The target is a cyanovirin-N domain-containing protein from the fungal family Nectriaceae, possibly a single domain of it.

Target sequence: MAFSQSSRNVRLENHTLYADCLEEDNKTWHPTQMDLDRVLGNIDGSFQWGKKAFSKSARNIALEGDSVLKASLENEVGTYGPNQQVNLDEHIANINGELKPYKIN

The binder is an antibody Fv, numbered sequentially along each chain, and starts as: VH: EVQLVQSGAEVKKPGASVKVSCKASGYTFTKYDIHWVRQAPGQGLEWIGYIRPDEGETTYARKFQGRVTMTADTSTSTVYMELSSLRSEDTAVYYCARVRPGSLDTLEYWGQGTLVTVSS VL: DVQVTQSPSSLSASVGDRVTITCRSSQSDPYLSQFIYVSWYLHKPGKAPQLLIYENSKRASGVPDRFSGSGSGTDFTLTISSLQPEDFATYYCQQDLSFPLTFGQGTKVEIK

A model of the two together, with the target as the first chain:
Amino acid sequence: MAFSQSSRNVRLENHTLYADCLEEDNKTWHPTQMDLDRVLGNIDGSFQWGKKAFSKSARNIALEGDSVLKASLENEVGTYGPNQQVNLDEHIANINGELKPYKIN
Amino acid sequence: EVQLVQSGAEVKKPGASVKVSCKASGYTFTKYDIHWVRQAPGQGLEWIGYIRPDEGETTYARKFQGRVTMTADTSTSTVYMELSSLRSEDTAVYYCARVRPGSLDTLEYWGQGTLVTVSS
Amino acid sequence: DVQVTQSPSSLSASVGDRVTITCRSSQSDPYLSQFIYVSWYLHKPGKAPQLLIYENSKRASGVPDRFSGSGSGTDFTLTISSLQPEDFATYYCQQDLSFPLTFGQGTKVEIK
């Protein structure tokens, strides 16, 4: 279910993930997007799936390769530490050409 | 203490515009989105949109797209909602609300409301 | 757009009664419905709305223990275990899956 294995032109603009995802016909590449702020949050300087709004307390947000989200996240005392990362393939899938969150809980 | 204090009641004629202010205090203004919600007489709550004060990013409900403009003034910690081309059905109490920490859309603190009356 | 529908629209109850209000989401996609969280608000005329419950079941600060929330997927419930005179209000659920934010039509709770 890892989206990156069946997607191309994967990029991040601010907190929105974009990709061309291969449909089930194995021929059609569908442009799609997903707002990561709807599925990822920051809890005391760490990414957490199933929470929201990580970007509101993040700096230097970047995508490494096709699937690793990196950012410096604000902790409980208001400081920004070393970059944290999360593998988006953990809970984002390509479902017939659409990026969808999956199995977060 | 988090507070949102709104401007006073307004009476407008159809076709006019209204600009409601919402002054925030007690927290870091740029860290939290401000939403606007209204309630017409005898009706439920209706979401209008939100503004992200740090960069001025806005999202509006489709119904209001083209008639509403939200702005933020970080120097005074104040957001504004301007609604143009007013109609009688825009008569409502307008609320600003701040989200809960770590939320995009859970409305934890609310302003006192601003009655806008549109009548000929 | 995701809609939420409350039931009932109104009810009459006595002090001490257990009151149950339901909220149903129109989002049926099994991949998306797992992310629906519902907030519940109390609203009295002339006052601002007050957050009671967020993330389905978490009580907001200062909210009495008699208020509880439950549910997941498409069906959500607010329960008032023992109705008090100050609970006489209109209650709204709100979905948080996507913008536009949408509220239920409201449930007016009246004291008999």

The site has a charged side, where target Arg38, Lys51, Lys52 and Lys56 meet acidic binder residues, and a greasier side around target Pro101, Tyr102 and Ile104, covered by light-chain CDR-L1. Every structure, gain, loss and tie described here is computed rather than measured.

What happens with methionine in place of light-chain Tyr31, a CDR-L1 residue resting against target Ile95, Lys100 and Tyr102? The replacement is computed to be unfavorable. No reliable pose emerges, but a flexible side chain may cover this surface less well than a flat ring.

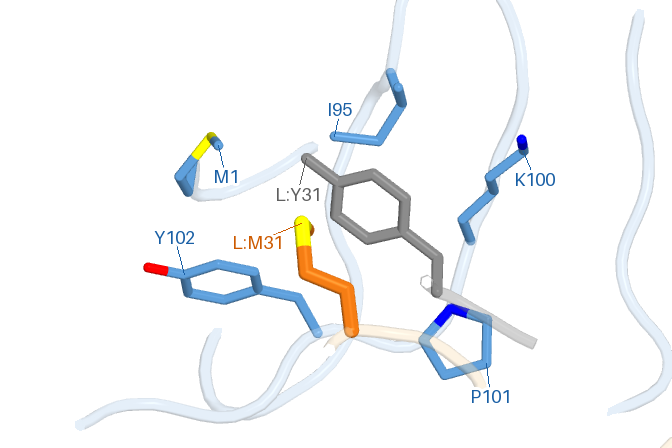
Methionine in place of light-chain Tyr31, with the old side chain gray, the new one orange, and target residues including Ile95, Lys100 and Tyr102 blue. These views use one predicted model apiece and draw its polar contacts as dashes; the discussion ignores those that don't recur across predictions.

How about valine in place of heavy-chain Leu104, with lysine in place of light-chain Tyr37? The CDR-H3 leucine lies against target Asp37, Arg38 and Ala53, while the CDR-L1 tyrosine grazes target Gly50. The pair is far inferior to the start by the score, and its placement is uncertain. Valine may be too short, or lysine unwelcome near a positive surface.

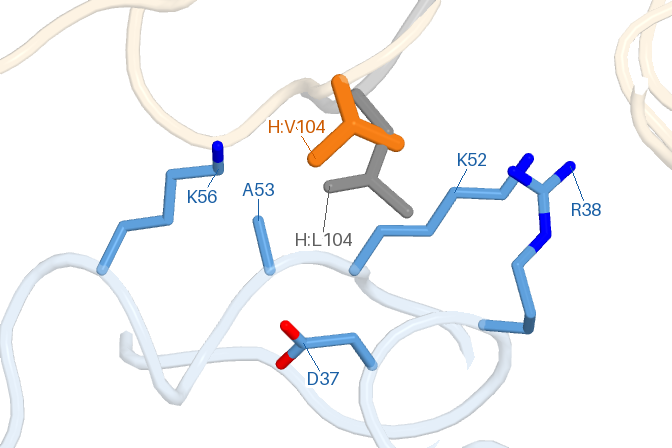
Valine in place of heavy-chain Leu104, overlaid on the earlier pose near target Asp37, Arg38 and Ala53.

What does aspartate do in place of heavy-chain Gly102, which brushes target Lys52 and Ala53 from CDR-H3? This step is computed to be favorable and becomes the running best. The aspartate touches the same residues just as lightly, so contacts do not explain the gain, though negative charge may suit the lysine-rich surroundings.

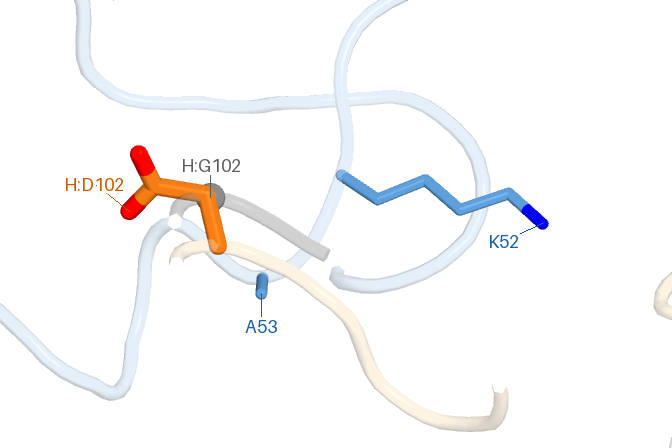
Aspartate in place of heavy-chain Gly102, beside target Lys52 and Ala53.

What if we put tyrosine in place of light-chain Phe35 and phenylalanine in place of light-chain Ser98? The old CDR-L1 ring sits on target Pro101 and Ile104, and the CDR-L3 serine just reaches target Arg38. The combination is computed to be strongly unfavorable. Without a trustworthy pose, we cannot say why or blame either replacement.

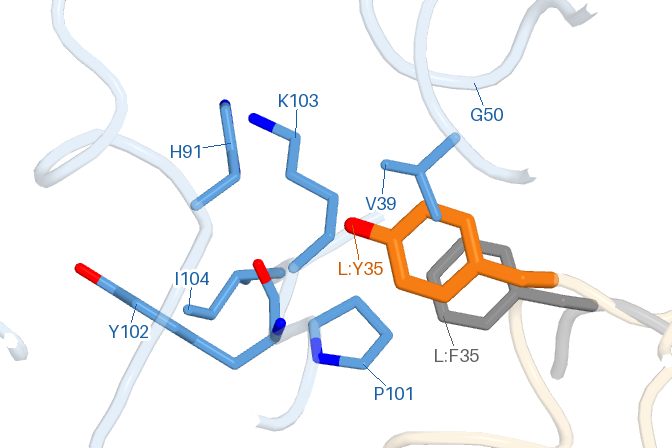
Tyrosine in place of light-chain Phe35, near target Val39, Pro101 and Ile104.

Heavy-chain Asp33, in CDR-H1, forms a salt bridge with target Lys56, so what would you expect from asparagine in its place? By the score, it is far inferior to the running best. Asparagine still hydrogen-bonds to that lysine and has nearly the same shape, which suggests that the charge itself matters.

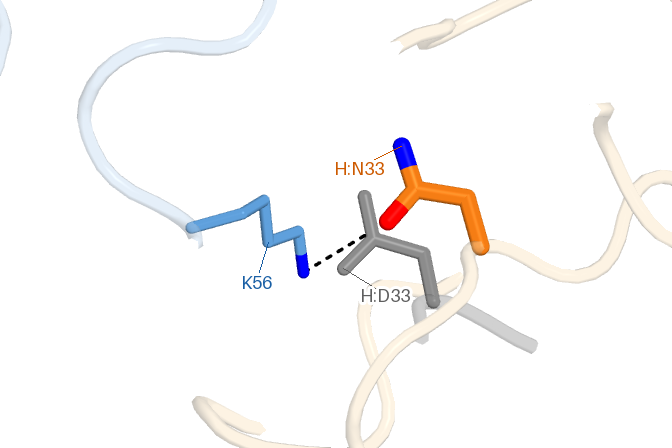
Asparagine in place of heavy-chain Asp33, facing target Lys56.

And histidine in place of heavy-chain Lys31, with asparagine in place of heavy-chain Arg52? The CDR-H1 lysine pairs with target Glu74. The CDR-H2 arginine forms a salt bridge with target Asp37, hydrogen-bonds to target His15 and Ser55, and leans on that histidine and the like-charged target Lys56. This step is computed to be highly unfavorable and yields no dependable pose. Losing either salt bridge could contribute.

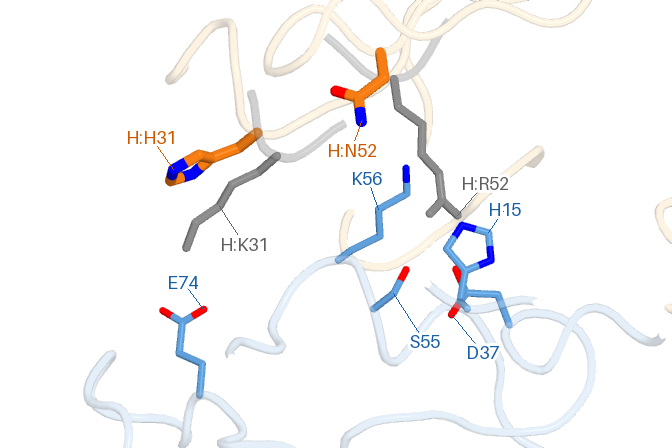
Histidine in place of heavy-chain Lys31 and asparagine in place of heavy-chain Arg52, with target His15, Asp37, Ser55, Lys56 and Glu74.

How does tyrosine in place of light-chain Phe35 fare alongside aspartate in place of light-chain Leu97? The phenylalanine covers target Pro101 and Ile104, while the CDR-L3 leucine skims target Arg38. The result is about level by the score, and neither replacement is kept. Tyrosine preserves the packing and hydrogen-bonds to the backbone of target Ile104, and the aspartate makes a backbone hydrogen bond with target Arg38. Such bonds may only repay the cost of displacing water.

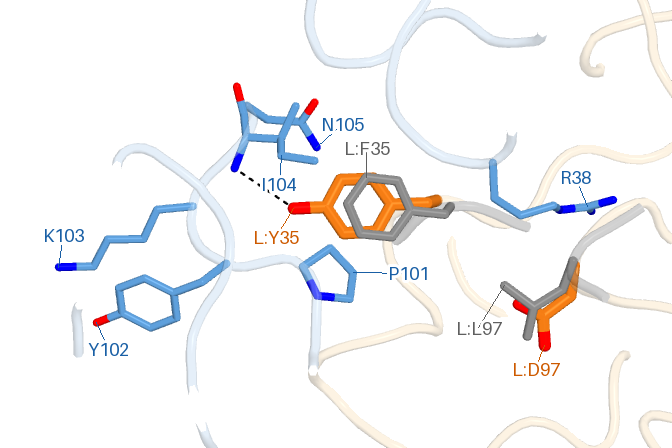
Tyrosine in place of light-chain Phe35 and aspartate in place of light-chain Leu97, with target Arg38, Pro101 and Ile104.

What about phenylalanine in place of light-chain Leu97, plus threonine in place of heavy-chain Tyr32 in CDR-H1? The old residues make only glancing contact with target Arg38 and Lys56, respectively. The pair is computed to be unfavorable. Threonine stays marginal and phenylalanine gains a backbone hydrogen bond with target Arg38, so the contacts leave the decline unexplained.

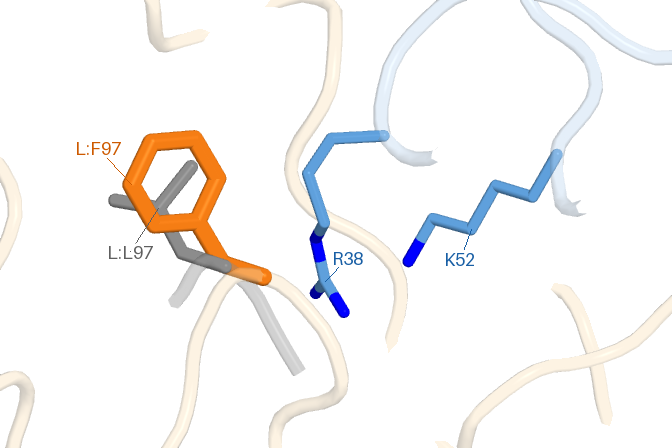
Phenylalanine in place of light-chain Leu97, near target Arg38 and Lys52.

Within CDR-L1, what comes of phenylalanine in place of light-chain Gln34 and histidine in place of light-chain Tyr37? The glutamine grazes target Pro101 and Ile104, and the tyrosine now has no persistent contact. This design is superior by the score, and both replacements carry forward.

The phenylalanine settles against target Trp49, Gly50 and Lys103, while the histidine brushes target Gly50. Light-chain Tyr31 trades target Ile95 for Ile104 and gains a backbone-to-backbone hydrogen bond with target Lys103, and heavy-chain Asp105 presses against target Lys52. The salt bridge from light-chain Asp29 to target Lys100 goes, as does the hydrogen bond from heavy-chain Arg52 to target Ser55. Aromatic packing plausibly helps, though histidine may contribute too.

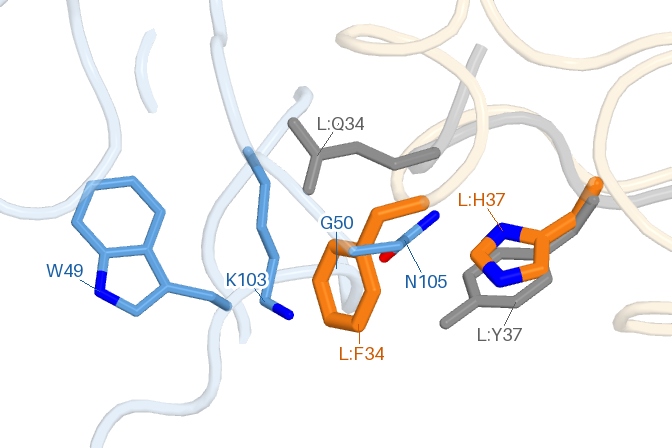
Phenylalanine in place of light-chain Gln34 and histidine in place of light-chain Tyr37, near target Trp49, Gly50 and Lys103, with the old binder overlaid on the new pose.

What does phenylalanine in place of light-chain Ser98 do alone, where the serine hardly meets target Arg38? It is computed to be roughly neutral and is not retained. The ring also stays at the edge of that arginine, while light-chain Phe35 picks up target His91. Its earlier poor showing therefore probably depends on the accompanying replacement or the background.

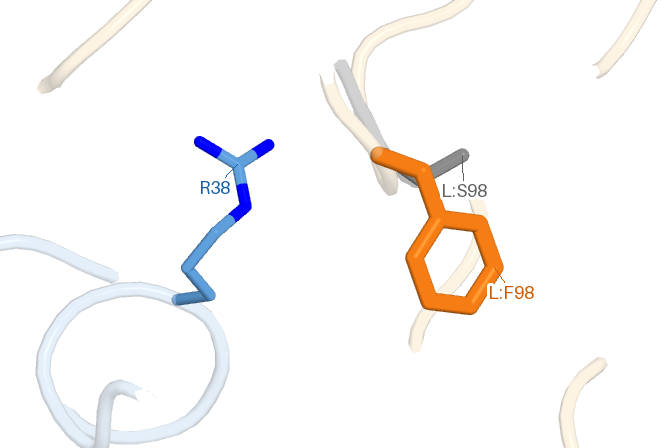
Phenylalanine in place of light-chain Ser98, beside target Arg38.

How would tryptophan do in place of light-chain Phe34, which lies on target Trp49, Gly50 and Lys103? It is inferior by the score. The larger ring exchanges target Gly50 for His91. Light-chain Tyr31 returns to target Ile95, giving up target Ile104 and the backbone bond to Lys103, and heavy-chain Asp105 loses its packing against target Lys52. Although light-chain Asp29 regains its salt bridge, the extra bulk seems to shift the loop out of a better arrangement.

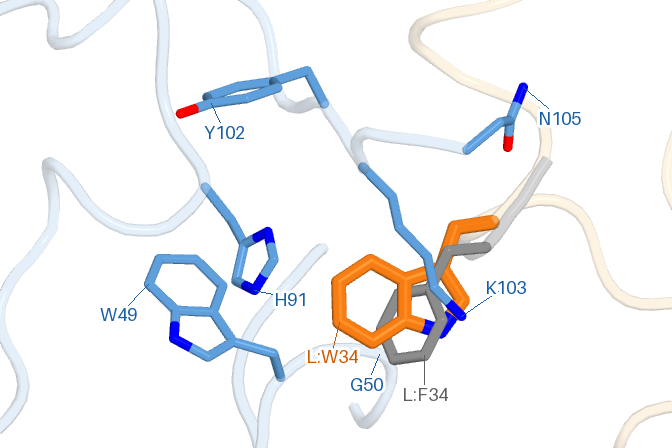
Tryptophan in place of light-chain Phe34, among target Trp49, Gly50, His91 and Lys103.

And with threonine in place of light-chain Phe34, facing that same patch? This step is computed to be unfavorable. Threonine merely grazes target Asn105. Light-chain Tyr31 and heavy-chain Asp105 change as they do with tryptophan, while heavy-chain Leu104 gains target Lys52 and light-chain Phe35 gains target Ile104. Among the residues tried here, a medium-sized ring appears to fit best.

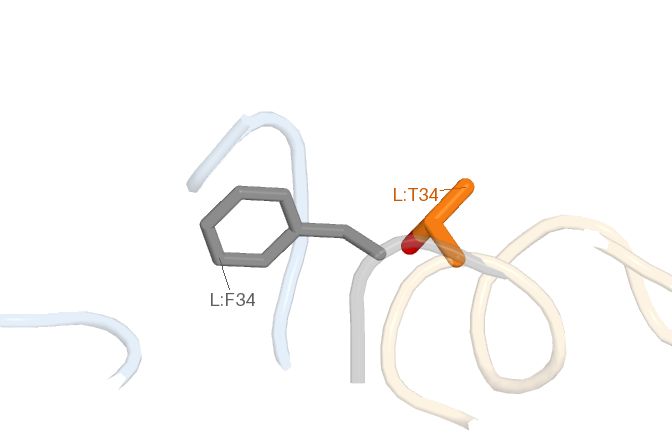
Threonine in place of light-chain Phe34, with the old binder overlaid on the new pose and no target residue near enough to draw.

What follows from methionine in place of light-chain Tyr31 together with glycine in place of light-chain Glu55? The tyrosine now rests on target Tyr102 and Ile104 and bonds to the Lys103 backbone, while the CDR-L2 glutamate pairs with target Lys51. The design is far inferior by the score. Methionine lies against target Tyr102 and Lys103 without the backbone bond, glycine makes no lasting contact, and light-chain Phe35 leaves target Trp49. The lost salt bridge probably compounds the loss of the ring.

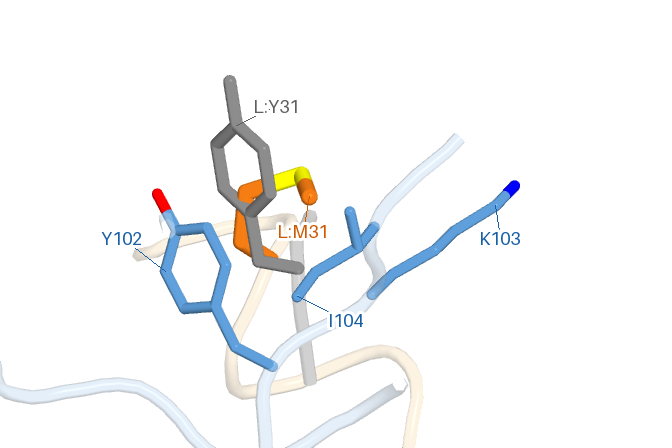
Methionine in place of light-chain Tyr31, with target Tyr102, Lys103 and Ile104.

What of glutamine in place of heavy-chain Leu104 and phenylalanine in place of light-chain Leu32? The first leucine covers target Asp37, Arg38 and Ala53, and the second, in CDR-L1, meets target Pro101. Together the replacements are computed to be unfavorable. Phenylalanine keeps the proline contact, but glutamine retains only the alanine. Light-chain Phe35 gains target His91, and light-chain Leu97 loses a backbone hydrogen bond with target Arg38. Thinner packing around that arginine is a plausible cause.

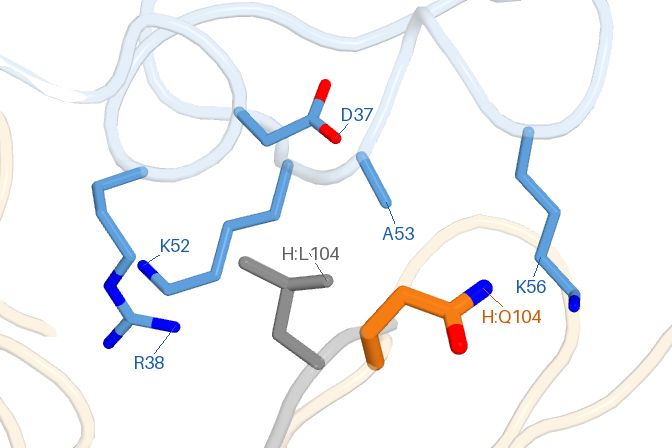
Glutamine in place of heavy-chain Leu104, near target Asp37, Arg38 and Ala53.

What would you expect from leucine in place of heavy-chain Pro53, with aspartate in place of light-chain Leu97? The CDR-H2 proline has no consistent target contact, and the light-chain leucine has that backbone bond with target Arg38. The pair is superior by the score and becomes the running best.

Neither new residue does much directly: leucine makes no stable contact and aspartate only brushes the arginine. However, heavy-chain Arg52 regains packing against target His15 and its hydrogen bond to target Ser55, and heavy-chain Glu55 hydrogen-bonds to target Asn14, while light-chain Phe99 loses its packing against target Arg38. Removing proline may let CDR-H2 settle, or the added acid may suit the positive site; this step cannot separate them.

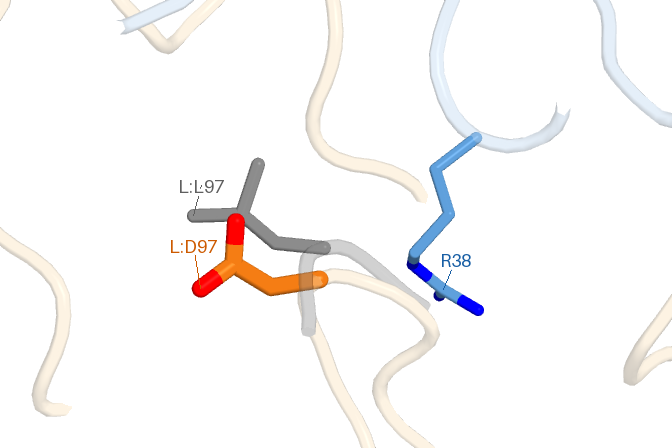
Aspartate in place of light-chain Leu97, beside target Arg38.

The overall best, far superior to the start by the score and confidently modelled, carries heavy-chain Leu53 and Asp102 with light-chain Phe34, His37 and Asp97: VH: EVQLVQSGAEVKKPGASVKVSCKASGYTFTKYDIHWVRQAPGQGLEWIGYIRLDEGETTYARKFQGRVTMTADTSTSTVYMELSSLRSEDTAVYYCARVRPDSLDTLEYWGQGTLVTVSS VL: DVQVTQSPSSLSASVGDRVTITCRSSQSDPYLSFFIHVSWYLHKPGKAPQLLIYENSKRASGVPDRFSGSGSGTDFTLTISSLQPEDFATYYCQQDDSFPLTFGQGTKVEIK

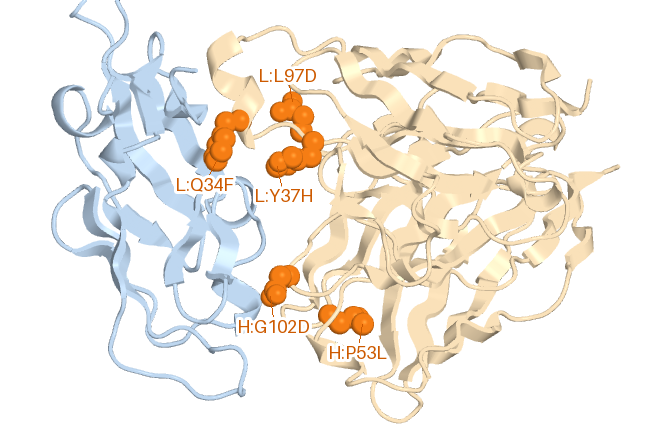
The whole final complex, with the target pale blue, the binder pale orange and side chains that differ from the start as orange spheres.

So what does this target want? On its charged side, the predictions favor acids: heavy-chain Asp33 for target Lys56, heavy-chain Asp105 and light-chain Asp96 around target Arg38 and Lys52, and light-chain Glu55 for target Lys51. Only the first of these is tested alone. They also favor an acid at heavy-chain position 102 and, judging from paired replacements, keeping heavy-chain Leu104 for packing and heavy-chain Arg52 for target Asp37.

On the greasier side, the predictions favor rings at light-chain Tyr31, Phe34 and Phe35, spread over target Trp49 and the stretch from Pro101 to Ile104. They argue against neutralizing heavy-chain Asp33, putting methionine in place of light-chain Tyr31, or making light-chain Phe34 either bulkier or small and polar.